Scientist: The target is a nucleoside deaminase from Micrococcales, possibly a single domain of it, with this sequence: MLREWTETGLAAALREAEDGVAEGGMPFGAAILHGGEVIALGRNRQVQRGDFLAHAETEAIRDCIERHGRVPEGAVLVATEGPCAMCAGAALITGVRSAIVGEVHHFAGHVSQLRTEGVHVEIVDDRACIDLVTRFRADHADLWARYSAG

The starting minibinder is: NLSKEEFEKLYDEVDEAAEKLFEKSKKSEKEDEIASLLGSLPAIDYKAYKKGLEEGNYDGSIGKEIYKILKEKEKELD

Predicted starting complex, target first:
Amino acid sequence: MLREWTETGLAAALREAEDGVAEGGMPFGAAILHGGEVIALGRNRQVQRGDFLAHAETEAIRDCIERHGRVPEGAVLVATEGPCAMCAGAALITGVRSAIVGEVHHFAGHVSQLRTEGVHVEIVDDRACIDLVTRFRADHADLWARYSAG
Amino acid sequence: NLSKEEFEKLYDEVDEAAEKLFEKSKKSEKEDEIASLLGSLPAIDYKAYKKGLEEGNYDGSIGKEIYKILKEKEKELD
């Protein structure tokens, strides 16, 4: 059960990231888990929308609120990459208390900000998440330079 | 350190304990409370298990602690 919940969340977030890249966008995905089920999804849409604020984590949180009225207690934010300052802030104000981060190799994010505010963050160093961004940076260096936060 | 087989069995037992706790929480109308408790444990469990297998380091200390937490919380629902 516990290992399956984490695997399900990471797979969903990673699929969003992969689908985003297939659309011509940045390699970042997110999901929200509750009780072992994926209840919301998001992907980076900065390129697709021409919007530097269109991040995967904020999209997943928005999707959750639209579908369920709020971020429910016990929800887990799953992100393929370390969340930026904006996404960390969005998580805090919407009541996220737990997060899984696929990797921080390419971008460390603001995990310390979340932890300082009492959010439990687990960085799992997922090979598939790391490799996706490695390949993206090799294949799409110009997009990375224009749209990455780091 | 445990054998690989003992390590895998420990983490299967952790998963079974979590299943029992979650099902009991449904009967107690405590799903949100238990889901909140379990918000971080799945990732800690996953990371410790995967890392142990990848490195061949079968340290059961994290798994045993998670198991203890789950069993203690299950008794609180009695």
């Amino acid at each position: 059960m516990l290992r399956e919940w984490t695997e399900t969340g990471l797979a969903a977030a990673l699929r969003e990231a992969e689908d985003g890249v297939a659309e011509g966008g940045m390699p970042f995905g997110a999901a929200i888990l509750h009780g072992g089920e994926v209840i919301a999804l998001g992907r980076n849409r900065q390129v697709q929308r021409g919007d530097f604020l269109a991040h995967a984590e904020t999209e997943a949180i928005r999707d959750c609120i639209e579908r369920h009225g709020r971020v429910p207690e016990g929800a887990v934010l799953v992100a393929t990459e370390g969340p930026c300052a904006m996404c960390a802030g969005a998580a805090l104000i919407t009541g996220v208390r737990s997060a899984i981060v696929g990797e921080v190799h390419h971008f460390a994010g603001h995990v310390s900000q979340l932890r300082t505010e009492g959010v439990h963050v687990e960085i799992v160093d997922d090979r598939a998440c790391i490799d996706l961004v490695t390949r993206f940076r090799a294949d799409h260096a110009d997009l990375w330079a224009r749209y990455s936060a780091g | 350190n445990l054998s690989k087989e003992e390590f895998e069995k420990l983490y299967d037992e952790v998963d079974e304990a979590a299943e029992k706790l979650f099902e009991k929480s449904k009967k107690s109308e405590k799903e949100d409370e238990i889901a909140s408790l379990l918000g971080s444990l799945p990732a800690i469990d996953y990371k410790a298990y995967k890392k142990g297998l990848e490195e061949g380091n079968y340290d059961g200390s994290i798994g045993k602690e998670i198991y203890k937490i789950l069993k203690e919380k299950e008794k609180e629902l009695d």

Colleague: None of these binders has been made or tested, so all structures and effects on binding are predictions.

Scientist: The first step is S40N + L70M, in the binder's second and third helices. What happens?

Colleague: Predicted binding stays about the same. N40 still rests against the target's H120 and adds hydrogen bonds to the backbone of its A99 and H120, while M70 leans more firmly on the target's L2. The binder's G39, however, loses its backbone hydrogen bond to the target's S98. Gains and losses may cancel, and the starting design stays.

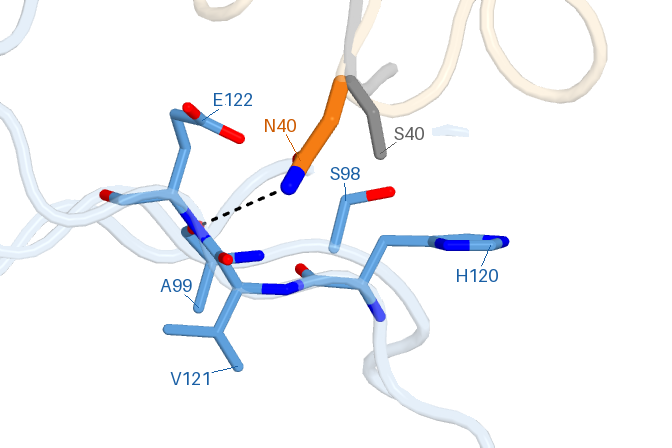
S40N near the target's S98, A99 and H120, with the old side chain in gray, the new one in orange and target residues in blue. Only one of the repeated predictions is pictured each time, with dashes for its possible hydrogen bonds; the text goes by what most predictions agree on, which may be fewer bonds.

Scientist: What about K47N, in the second helix?

Colleague: It is predicted to strengthen binding greatly, giving the best design so far. K47 forms a salt bridge with the target's E122. N47 replaces that with a hydrogen bond, keeps the bond to the backbone of the target's I123 and adds contact with its V124. The binder's K50 and K51 also engage that stretch. A short amide probably fits here better than a long, flexible lysine.

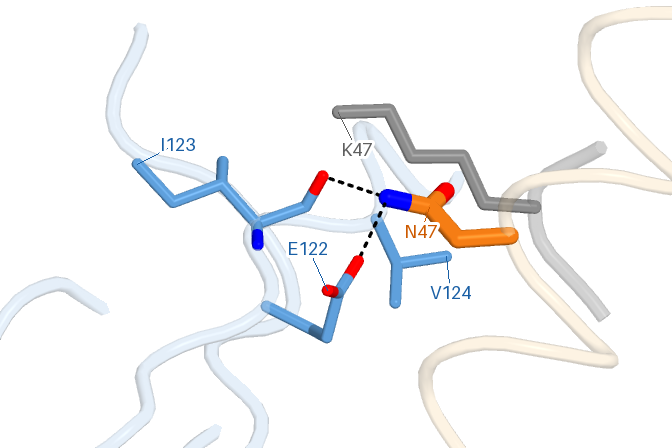
K47N beside the target's E122, I123 and V124.

Scientist: And S36F + G39P, earlier in that helix?

Colleague: The pair is predicted to impair binding severely, and is dropped. S36 had hydrogen-bonded to the backbone of the target's E73, and G39 had grazed its G74, V76 and S98. Now no reliable pose emerges. Phenylalanine's side chain cannot make serine's bond, and proline may distort the helix, but either mutation could be responsible.

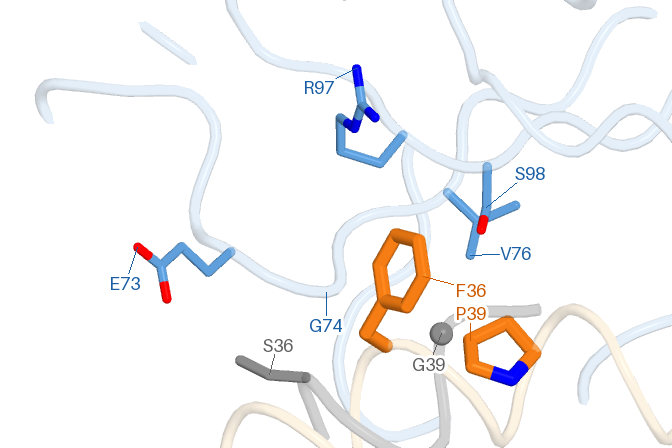
S36F + G39P with the target's E73, G74, V76 and S98.

Scientist: How does A43P fare?

Colleague: It is predicted to weaken binding, so A43 stays. The alanine lies against the target's I100 and E122, whereas the proline meets its H120 instead. The binder's D15 also loses its salt bridge to the target's R3. Placing a second proline directly after the binder's P42 may shift how the helix sits.

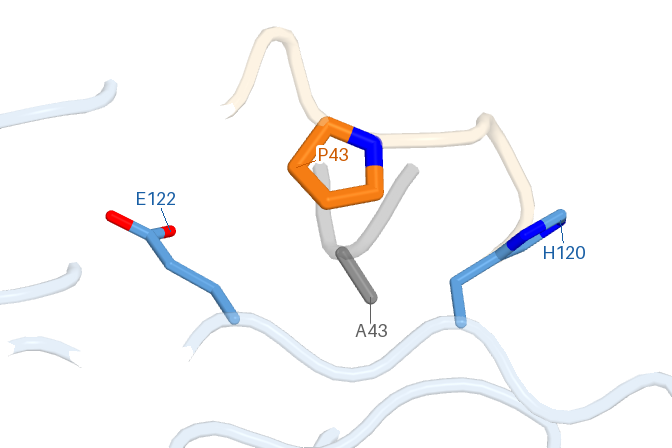
A43P near the target's H120 and E122, with the old binder laid onto the new pose.

Scientist: In the first helix, what does D15N do?

Colleague: The prediction is weaker binding, and the aspartate remains. D15 hydrogen-bonds to the backbone of the target's M1 and L2 and forms a salt bridge with its R3. N15 still finds backbone partners, the target's L2 and R3, but cannot form the salt bridge. Since the two side chains are similar in size, the negative charge appears to matter.

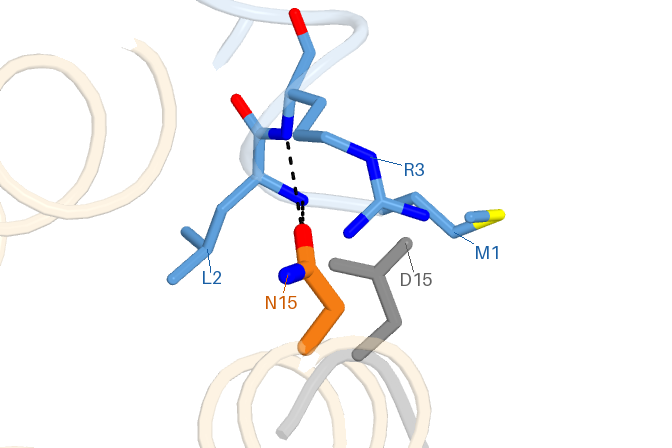
D15N beside the target's M1, L2 and R3.

Scientist: Suppose the step is P42S + A43P?

Colleague: Together they are predicted to improve binding, and both join N47 in the best design so far. P42 lay against the target's L2 and W5, with a backbone hydrogen bond to its T6. S42 hydrogen-bonds to the backbone of both L2 and T6, and to the T6 side chain. P43 now keeps alanine's contacts with the target's I100 and E122.

Scientist: How does that compare with A43P alone?

Colleague: The only difference is S42, so serine is favored over proline when P43 follows, perhaps through its hydroxyl or a less strained backbone. Whether P43 adds anything to S42 alone is unknown.

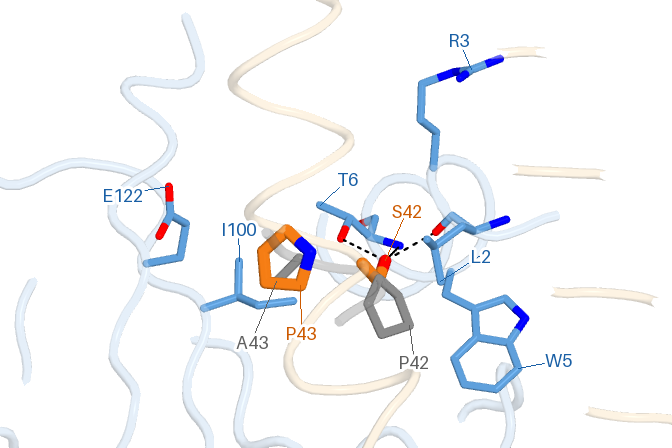
P42S + A43P with the target's L2, W5, T6, I100 and E122.

Scientist: What comes of A18E + Y46Q, in the first and second helices?

Colleague: A large loss of binding is predicted, and neither is kept. A18 had nestled against the target's L2, while Y46 had spanned its R3, T6, E7, L10 and V124. The variant has no dependable pose. It puts a charge beside a leucine and removes a broad aromatic surface, and either could be costly.

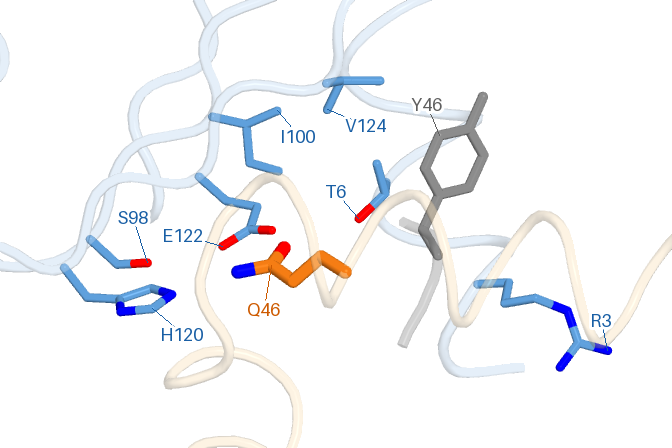
Y46Q near the target's R3, T6 and V124, with the variant laid onto the earlier design's pose.

Scientist: And L38A + I66L, in the second and third helices?

Colleague: These are predicted to impair binding and are set aside. L38 touches the target's L2 and W5, but A38 reaches only W5. I66 only brushes the target's L2, and L66 makes no consistent contact. Thinner hydrophobic cover around that leucine is a plausible cause, though the two effects can't be separated.

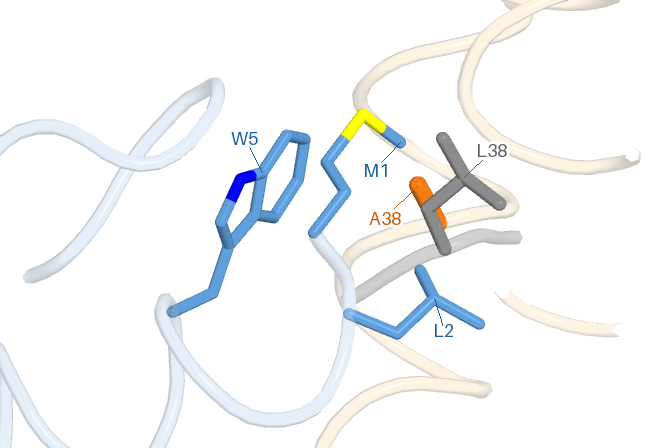
L38A beside the target's M1, L2 and W5.

Scientist: What does Y11A do in the first helix?

Colleague: It is predicted to weaken binding drastically, so Y11 stays. The tyrosine only skims the target's R3, yet without it the binder has no trustworthy pose. So little contact doesn't explain the loss. The ring may support the binder's own fold.

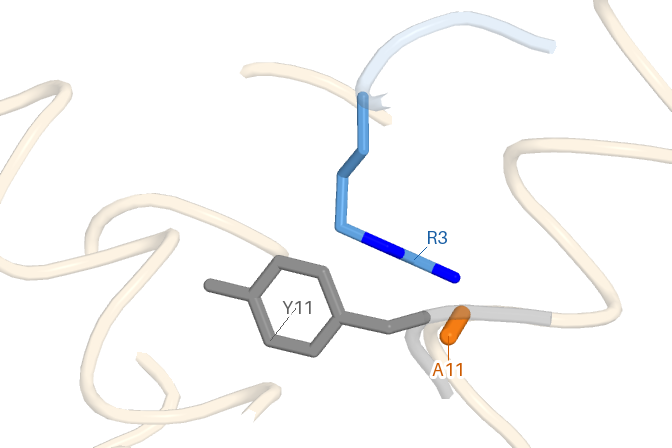
Y11A near the target's R3, with the variant laid onto the earlier design's pose.

Scientist: How about D15E + D45V, in the first and second helices?

Colleague: Binding is predicted to strengthen, and both mutations enter the best design so far. E15 keeps the salt bridge to the target's R3, and both packs against and hydrogen-bonds to the backbone of its M1, L2 and R3. V45 gives up aspartate's salt bridge to that arginine but lies against both L2 and R3. Longer reach and more nonpolar surface may each help, though neither mutation appears alone.

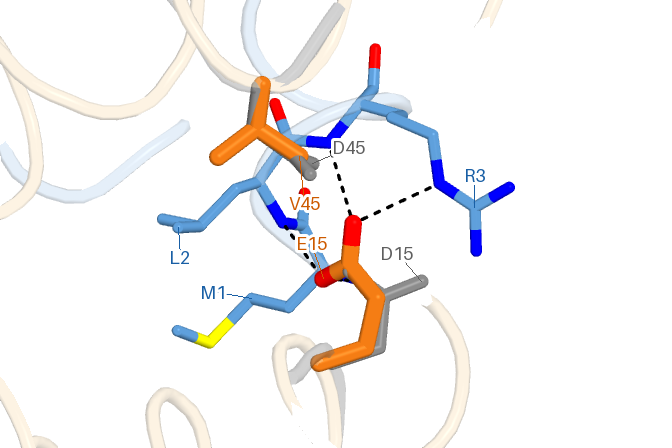
D15E + D45V with the target's M1, L2 and R3.

Scientist: What if that valine changes, with V45A?

Colleague: That is predicted to impair binding, and V45 is retained. Alanine still touches the target's L2 but no longer reaches its R3. Valine's two extra methyl groups seem to provide useful packing.

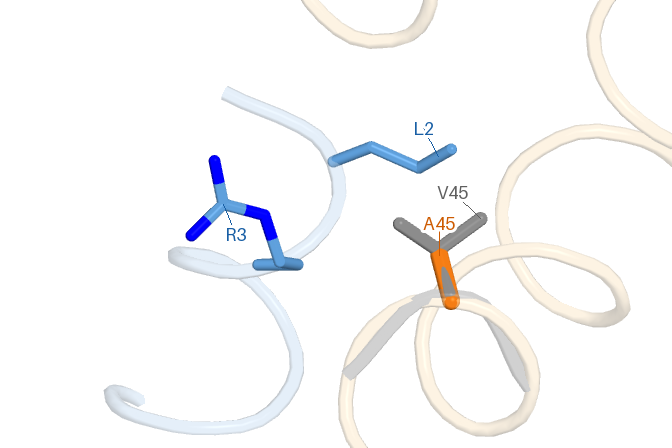
V45A beside the target's L2 and R3.

Scientist: And E15R + Y49H, again in the first and second helices?

Colleague: Weaker binding is predicted, so the pair is left behind. R15 loses glutamate's hydrogen bonds and salt bridge, and brings a positive charge close to the target's R3. H49 keeps tyrosine's contact with that arginine and adds a hydrogen bond. Repulsion is the likelier cause, consistent with D15N, although it isn't isolated here.

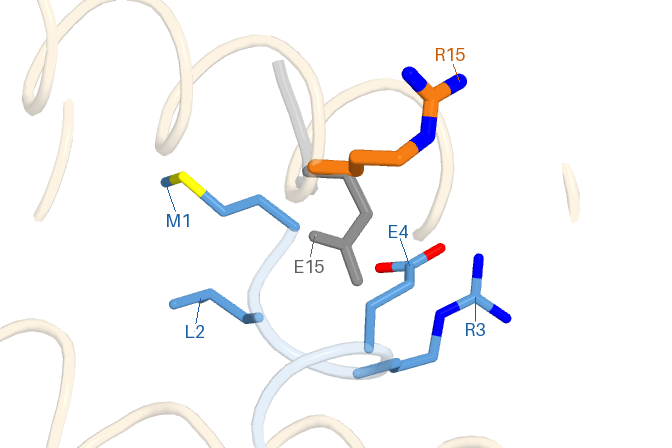
E15R near the target's M1, L2, R3 and E4.

Scientist: What happens with N47Q?

Colleague: Predicted binding is essentially unchanged, and N47 stays. Glutamine keeps the hydrogen bonds to the target's E122 and I123 backbone, and adds one to the backbone of its V124, while packing less against E122. Either neutral amide appears to suit this spot.

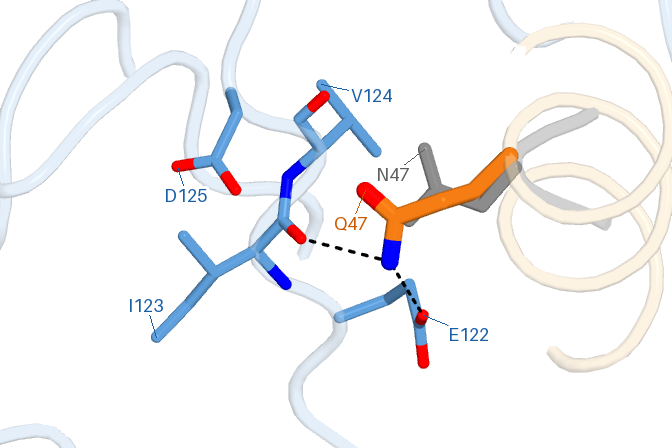
N47Q beside the target's E122, I123, V124 and D125.

Scientist: What about A18V + F22L, both in the first helix?

Colleague: They are predicted to weaken binding sharply and are discarded. V18 touches the target's L2, as alanine does. F22 reaches the target's M1 and W5, whereas L22 reaches only M1. Losing the contact between aromatic rings could matter, as could crowding from the branched valine.

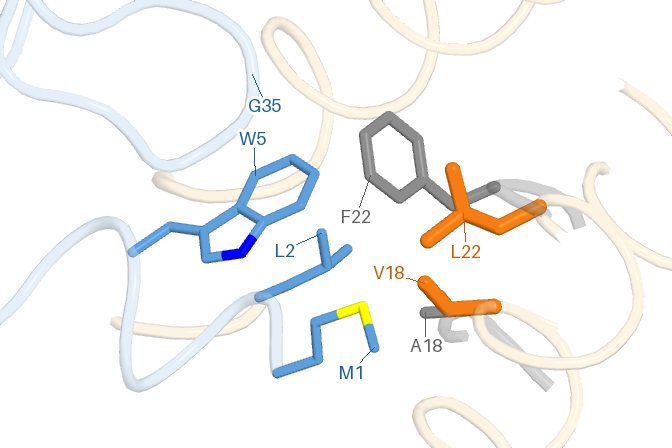
A18V + F22L with the target's M1, L2, W5 and G35.

Scientist: And A18L + Y46W?

Colleague: This step is predicted to impair binding heavily, so neither carries forward. L18 still meets the target's L2. W46 keeps tyrosine's contacts, adding the target's L10 and a hydrogen bond to its R3 backbone. Meanwhile, the binder's V45 loses the target's L2, and its K50 loses a hydrogen bond to the target's V124 backbone. The extra bulk may displace neighbors, but the contacts hardly account for so large a drop.

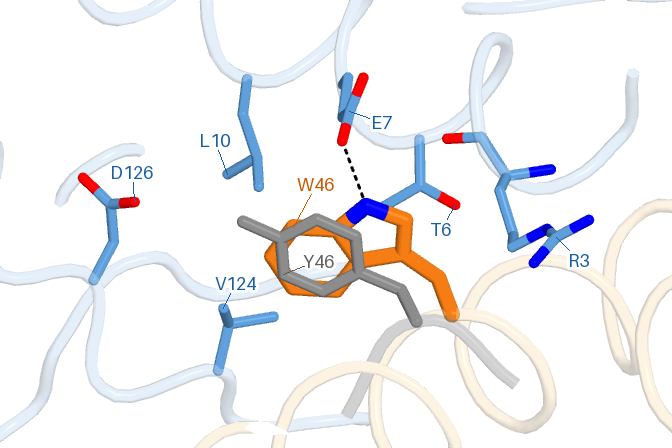
Y46W with the target's R3, T6, E7, L10 and V124.

Scientist: How does D12E do, in the first helix?

Colleague: It makes no real difference to predicted binding, and D12 remains. By now the aspartate only grazes the target's R3, and glutamate has no lasting contact. The position seems peripheral in this design.

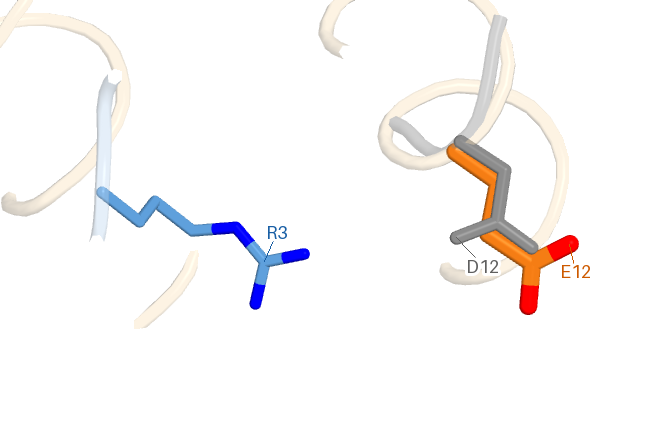
D12E near the target's R3.

Scientist: What follows from L41I + Y46E, in the second helix?

Colleague: Binding is predicted to weaken greatly, and both are dropped. Either residue at binder position 41 makes only slight contact with the target's L2. E46 still touches the target's R3 and T6, but loses V124 and puts a negative charge near its E7. That points toward Y46E, without clearing L41I.

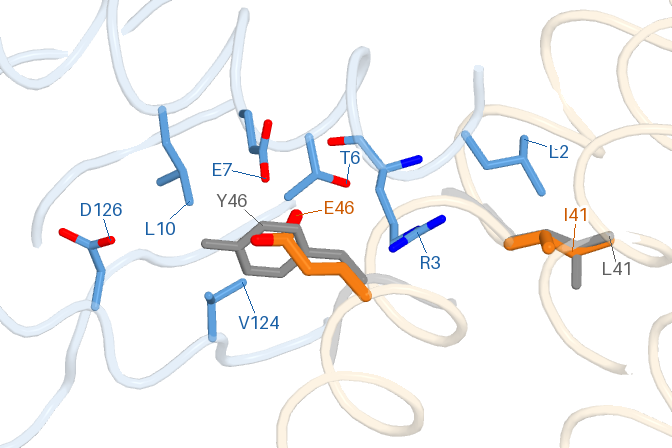
L41I + Y46E with the target's L2, R3, T6, E7 and V124.

Scientist: And S42M + Y46R, in the same helix?

Colleague: The prediction is severely impaired binding, so S42 and Y46 stay. No credible pose remains to inspect. Methionine is bulkier than serine and lacks a hydroxyl to bond with the target's T6, while arginine replaces the broad ring with a positive charge near the target's R3. Either might disrupt the fit.

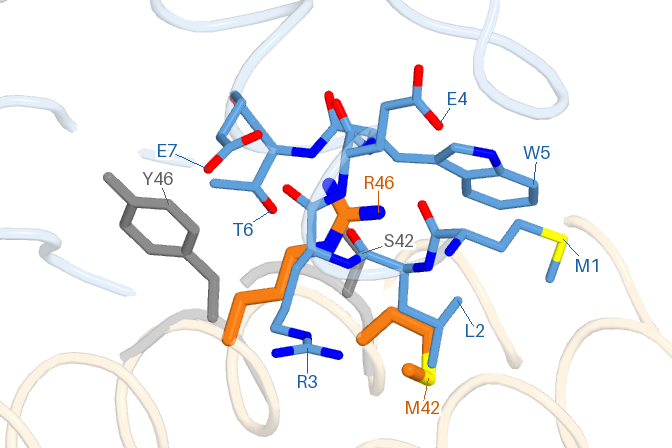
S42M + Y46R near the target's L2, R3, W5 and T6, with the variant laid onto the earlier design's pose.

Scientist: What does A18K do?

Colleague: On its own, it is predicted to weaken binding dramatically, and is not kept. Alanine's methyl group had fitted against the target's L2, and with lysine there is no convincing pose. Every larger residue tried here, charged or hydrophobic, accompanies a large loss, which suggests a tight space. It also means the partner mutations in those earlier steps cannot be firmly blamed.

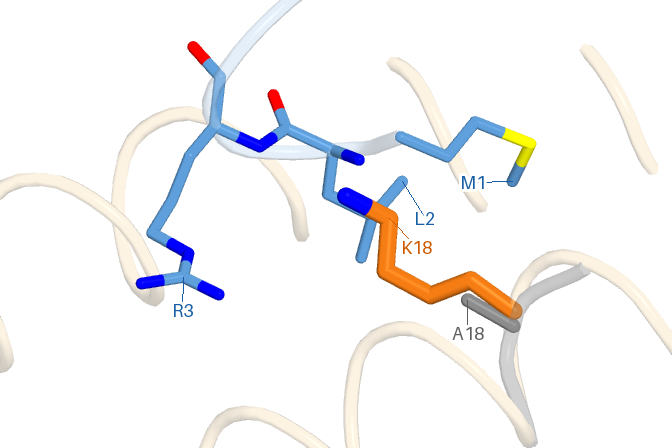
A18K near the target's M1, L2 and R3, with the variant laid onto the earlier design's pose.

Scientist: Which design is best overall?

Colleague: The one carrying D15E + P42S + A43P + D45V + K47N, which has a confidently modelled interface and is predicted to bind far more strongly than the start. Its sequence is: NLSKEEFEKLYDEVEEAAEKLFEKSKKSEKEDEIASLLGSLSPIVYNAYKKGLEEGNYDGSIGKEIYKILKEKEKELD

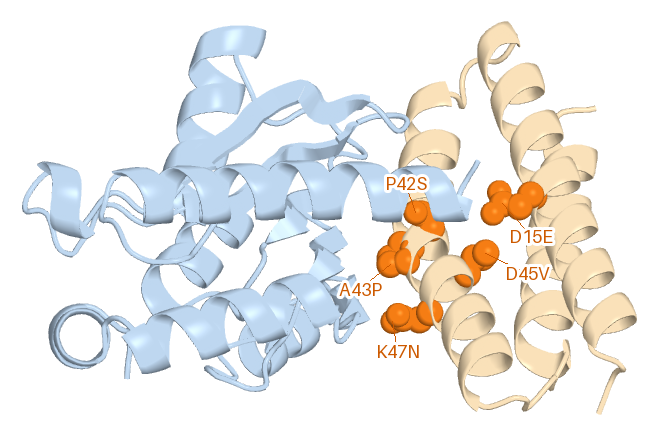
The whole final complex, with the target in pale blue, the binder in pale orange and side chains that differ from the start as orange spheres.

Scientist: So what does this target want from a binder?

Colleague: The predictions favor a close fit around its N-terminal residues, M1 to E7. On the binder, that means an acid at 15 for the target's R3, a small alanine at 18 against its L2, and hydrophobic packing from V45 and probably F22 and L38. Serine at 42 supplies hydrogen bonds to the target's L2 and T6, and is favored when proline follows at 43.

Along the target's E122 to V124, they favor a neutral amide at binder position 47. The binder's Y46 bridges the two patches and seems worth keeping, though it is never changed alone. So does its Y11, despite little direct contact.

They disfavor enlarging the binder's A18, trimming Y11 or V45, removing or reversing the charge at 15, consecutive prolines at 42 and 43, and F36 together with P39. Like charges near the target's R3 or E7 also look best avoided.